The target is the SCP-like extracellular protein from Roseivivax marinus, or possibly one domain of it.

Target sequence: MLCRLRHAFAALLCLLPLWAEAAQPLDAFRRQNGLGPLRANPALERLALGHGDYLMRSGRTTHRGPRGERVSDRARARGYRYCYIGEALARGQGDIHSVIGDWAASPSHRRILLARMATEYGLARMPGDVWVLVTAQPGC

Starting minibinder sequence: QLELLSEEDRRLVAEFYARARERGFSEAQAEDVADDLAEDLAEARREGASDESALQLYKFNLKKFMNGQSLSFEHGRR

All structures here are models, and each edit's effect on binding was calculated, not measured.

## Trial 1: Gln69Asp

Gln69Asp left the predicted stability about unchanged and was not kept. In the loop before the binder's strand, Gln69 had rested against target Gly92 and Gln93, whereas aspartate found no lasting partner. The pose shifted, and binder Phe60 and Ser70 lost interactions. The contacts do not explain why this cost so little.

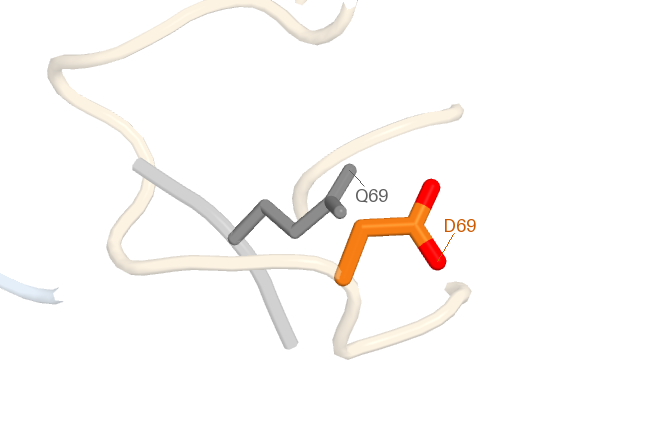
Gln69Asp, with the old binder overlaid on the new pose, the old side chain gray and the new orange; target residues, blue in close-ups, are too distant to appear. Throughout, dashed lines are the polar contacts of just the one model drawn; the discussion ignores those that don't recur across predictions.

## Trial 2: Asp40Ala

The calculation disfavored Asp40Ala. From the binder's second helix, Asp40 had hydrogen-bonded to target Ser106 and Ser108. A methyl group cannot make those bonds, which may be why the variant could not be placed reliably.

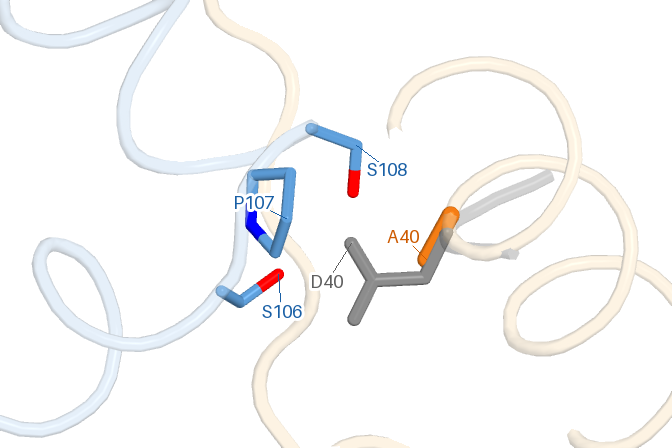
Asp40Ala overlaid on the earlier pose, with target Ser106, Pro107 and Ser108.

## Trial 3: Asp36Asn

Asp36Asn was predicted to stabilize the complex greatly and became the incumbent. Asp36, on the second helix, had only grazed target His109. Asparagine hydrogen-bonded to the backbone of target Thr61, while binder Ser70 lost its bond to that residue. A neutral amide can donate hydrogen bonds and is cheaper to bury than a carboxylate, and either property could account for the gain.

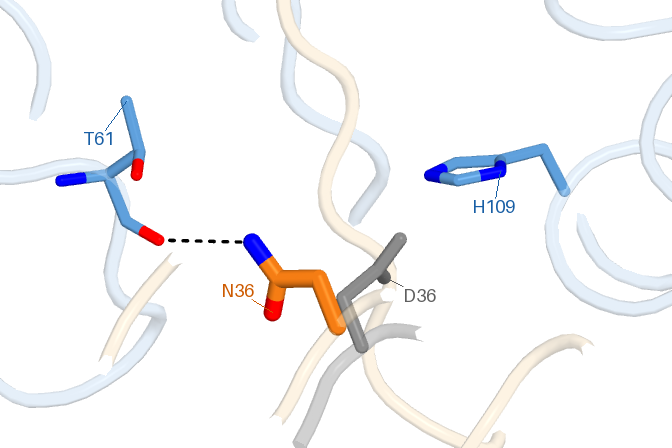
Asp36Asn with target Thr61 and His109.

## Trial 4: Asp40Glu

Asp40Glu was strongly disfavored. Aspartate had bonded to target Ser106 and Ser108, but the glutamate variant gave no dependable pose. With the charge preserved, the extra length was the likely difficulty, at least in this sequence context.

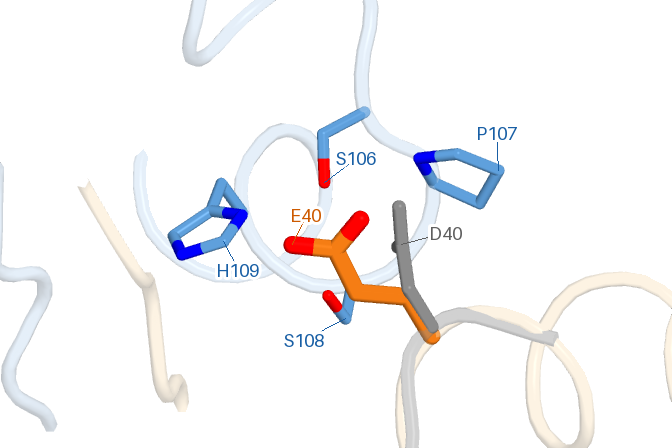
Asp40Glu overlaid on the earlier pose, with target Ser106, Ser108 and His109.

## Trial 5: Ala28Arg/Asp40Asn/Gly76Pro

Ala28Arg/Asp40Asn/Gly76Pro was predicted to destabilize the complex severely, and its placement was uncertain. Binder Ala28 had lain against target Arg60, where another arginine might be repelled. Asn40 removed the charge facing the target's serines, and proline removed a backbone NH from the binder's strand near target Ile85. Any of these could have been responsible.

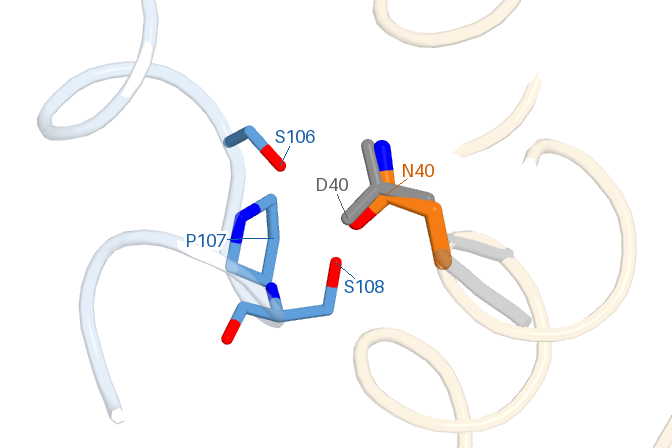
Asp40Asn overlaid on the earlier pose, with target Ser106, Pro107 and Ser108.

## Trial 6: Glu47Lys/Phe73Trp/Arg77Ser

The calculation went against Glu47Lys/Phe73Trp/Arg77Ser. Binder Glu47 had brushed target Pro107, and lysine brought a positive charge near target Arg111. On the binder's strand, Trp73 still lay against target Ser108 and His109 but lost its backbone's bond to His109. Ser77 removed a like charge near target Arg70 and traded backbone pairing with Ile85 for a bond to Tyr82. Repulsion and disturbed pairing are plausible causes, though neither was isolated.

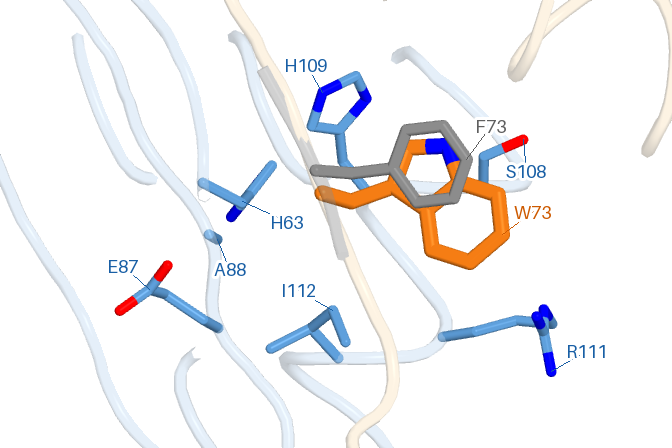
Phe73Trp with target His63, Ser108, His109 and Ile112.

## Trial 7: Asp32Trp/Phe73Lys/Arg77Asn

A large destabilization was predicted for Asp32Trp/Phe73Lys/Arg77Asn, with no trustworthy pose. Tryptophan could not reproduce binder Asp32's salt bridge to target Arg60. Lysine replaced the ring that had covered target Ser108 and His109, and Asn77 altered a residue paired with target Ile85. Helix and strand changed together, so the cause remained open.

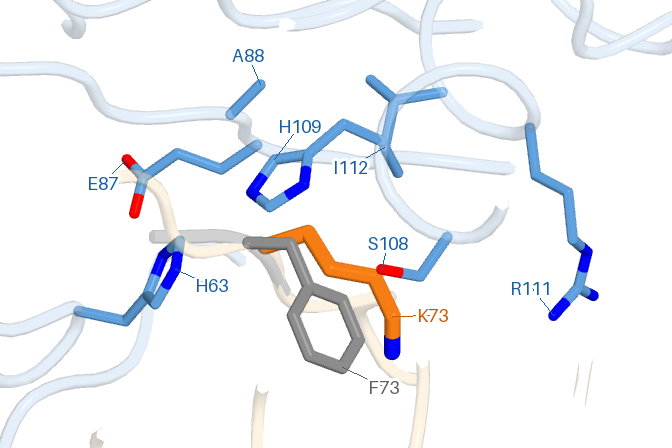
Phe73Lys with target His63, Ser108, His109 and Ile112.

## Trial 8: Asp40Glu/Leu57Ile/Gly76Asp

Asp40Glu/Leu57Ile/Gly76Asp was favored by the calculation and became the incumbent, retaining Asn36. Binder Glu40 kept hydrogen bonds to target Ser106 and Ser108. On the third helix, Ile57 gave up leucine's contact with target Pro107 and only skimmed Ser108. Where Gly76 had made glancing contacts, Asp76 met target Ser72, hydrogen-bonded to Tyr82 and paired with the Ile85 backbone.

Elsewhere, binder Glu47 gained a salt bridge to target Arg111, while binder Phe73 and Glu74 lost backbone bonds to target histidines. Since Asp40Glu alone had fared badly, its companions apparently changed the context, but neither could be credited individually.

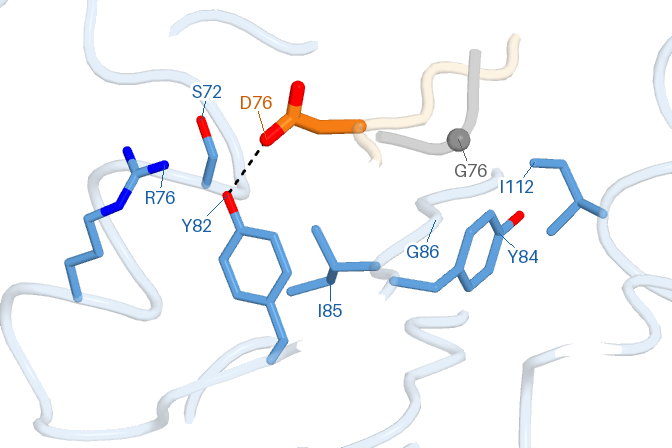
Gly76Asp with target Ser72, Arg76, Tyr82 and Ile85.

## Trial 9: Glu40Arg

Glu40Arg was predicted to destabilize the complex. Glutamate's bonds to target Ser106 and Ser108 gave way to faint contact with Ser108 and His109, and binder Glu47 no longer nestled against target Arg111. The serine hydroxyls seem to prefer a suitably placed acceptor to a long cation.

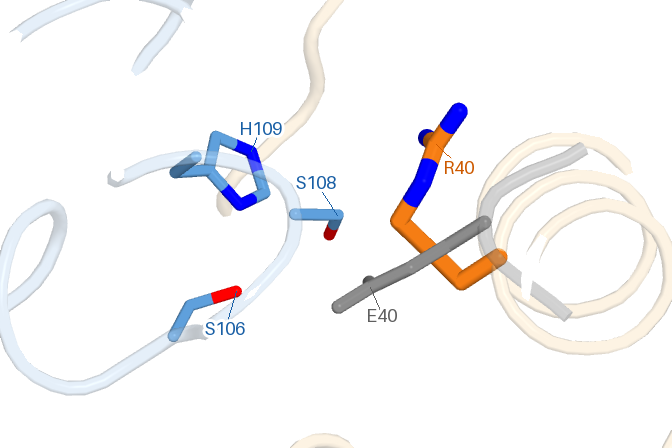
Glu40Arg with target Ser106, Ser108 and His109.

## Trial 10: Glu74Phe

The calculation weighed heavily against Glu74Phe. Binder Glu74 had lain against target His63 and Arg70 while pairing with the Glu87 backbone. Phenylalanine engaged only His63, the pose moved, and binder Ser70 lost its pairing with target Arg91. An acid probably suits the neighborhood of Arg70 better and helps keep the strand aligned.

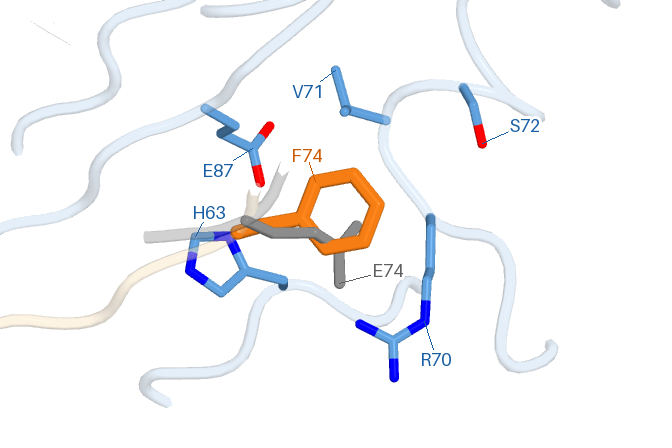
Glu74Phe with target His63, Arg70 and Glu87.

## Trial 11: Asp32Ser/Ser70Lys/Arg78Met

Asp32Ser/Ser70Lys/Arg78Met was sharply disfavored and could not be positioned with confidence. Ser32 lacked the charge to bridge to target Arg60, and Lys70 added a cation where the binder paired with target Arg91. Binder Arg78 had touched target Tyr82 and paired with Cys83. Methionine removed its like charge near target Arg76 and Arg81, but any benefit was masked.

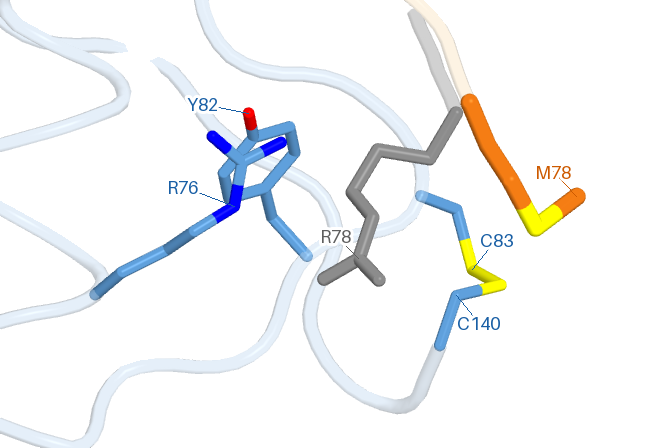
Arg78Met with target Arg76, Tyr82, Cys83 and Cys140.

## Trial 12: Asp32Ser/Ser72Gln/Arg78Ile

Asp32Ser/Ser72Gln/Arg78Ile was predicted to be far less stable in complex, again without a reliable pose. Binder Ser72 had hydrogen-bonded to target His63 and paired with Leu89, a spot glutamine might crowd. Ile78 replaced the arginine beside target Tyr82. Removal of the acid facing target Arg60 was shared with trials 7 and 11, making it a suspect, though it was never tested alone.

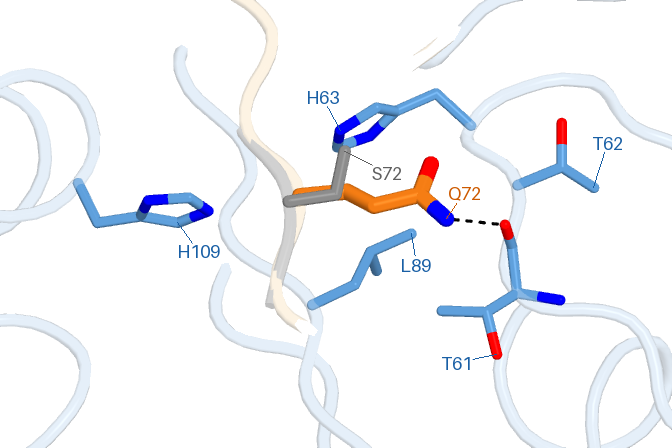
Ser72Gln with target Thr61, His63, Leu89 and His109.

## Trial 13: Arg77Lys

Arg77Lys made no appreciable difference to the prediction, and the incumbent stayed. Both side chains rested on target Met117 near the end of the binder's strand, suggesting that either aliphatic stem can serve.

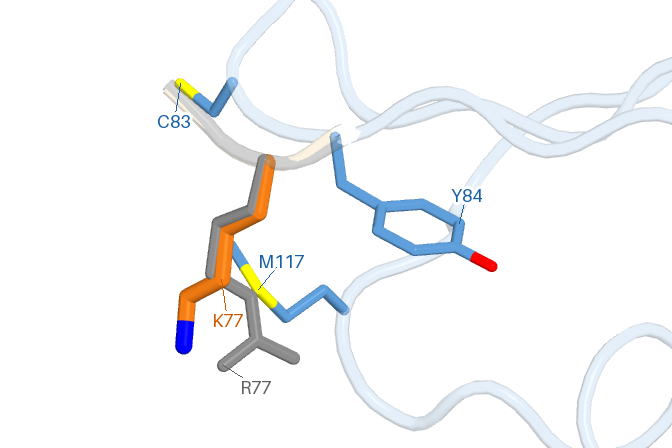
Arg77Lys with target Cys83, Tyr84 and Met117.

## Trial 14: Leu71Asp

Leu71Asp was predicted to destabilize the complex drastically. Binder Leu71 had sat among target Ala90, Asp102, Trp103 and His109. Aspartate stayed there but lost touch with Asp102, as did binder Lys64, and binder Glu40 lost a bond to target Ser108. Burying a carboxylate in a partly hydrophobic pocket beside another acid was probably costly.

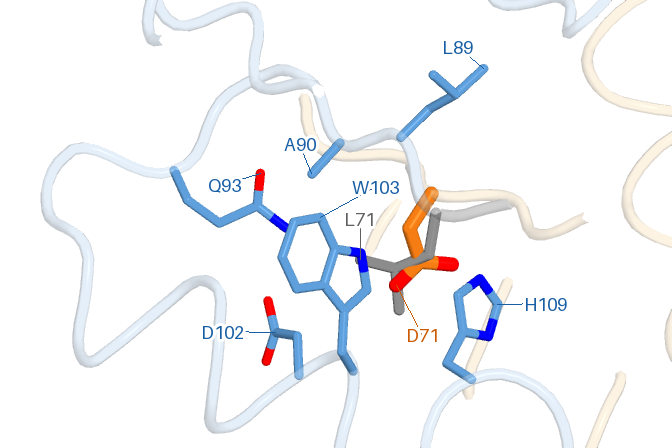
Leu71Asp with target Ala90, Asp102, Trp103 and His109.

## Trial 15: Glu47Tyr

The calculation was essentially indifferent to Glu47Tyr, which was not carried forward. Tyrosine kept contact with target Arg111 without the salt bridge, and binder Glu40 and Phe60 lost contacts with the target's serines. A ring against arginine may offer some compensation.

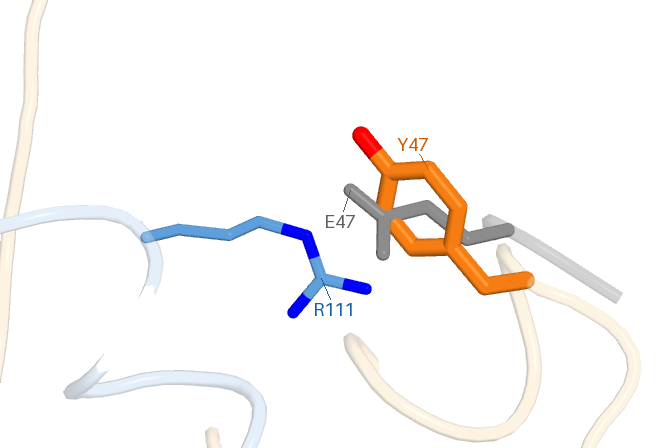
Glu47Tyr with target Arg111.

## Trial 16: Gln29Leu

Gln29Leu was disfavored. On the second helix, binder Gln29 had hydrogen-bonded to the backbone of target Gly59. Leucine instead leaned on target Arg60, which binder Ala28 no longer touched. Nonpolar contact apparently did not repay the lost bond.

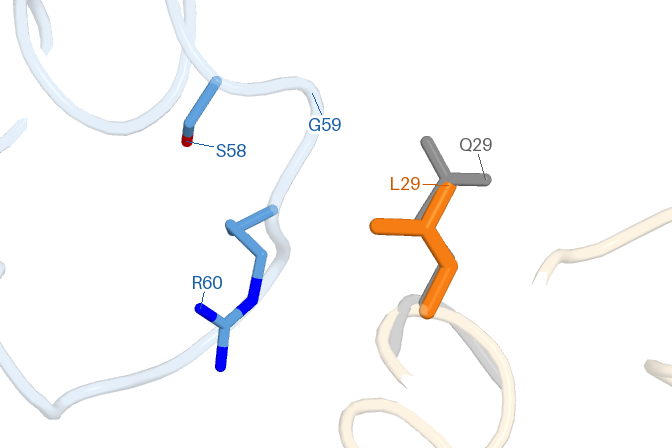
Gln29Leu with target Ser58, Gly59 and Arg60.

## What the predictions favor

The best design came from trial 8 and carried Asp36Asn/Asp40Glu/Leu57Ile/Gly76Asp. Its interface was modelled with confidence, and its complex was predicted to be much more stable than the starting one.

Final sequence: QLELLSEEDRRLVAEFYARARERGFSEAQAEDVADNLAEELAEARREGASDESALQIYKFNLKKFMNGQSLSFEHDRR

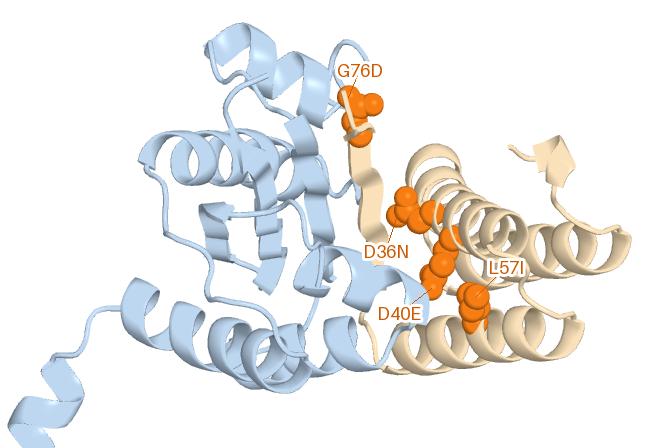
The final complex, with the target pale blue, the binder pale orange and side chains that differ from the start as orange spheres.

The predictions favor a binder strand paired along target Cys83 to Arg91. It needs a hydrophobic side chain at binder position 71, beside target Trp103, and an acid like Glu74 near target Arg70. Binder Ser72, Phe73 and Asp76 also carry this face, although their individual contributions were not isolated.

On the second helix, the calculations prefer amides at binder positions 29 and 36, bonding to the backbone of target Gly59 and Thr61, and probably an acid at 32 facing target Arg60. Position 40 favors a carboxylate for target Ser106 and Ser108, with the better length depending on the surrounding sequence.

There is some latitude at binder positions 47, 69 and 77. The predictions argue against an acid at 71, phenylalanine at 74, leucine at 29, and alanine or arginine at 40, and more tentatively against new cations beside the target's arginines.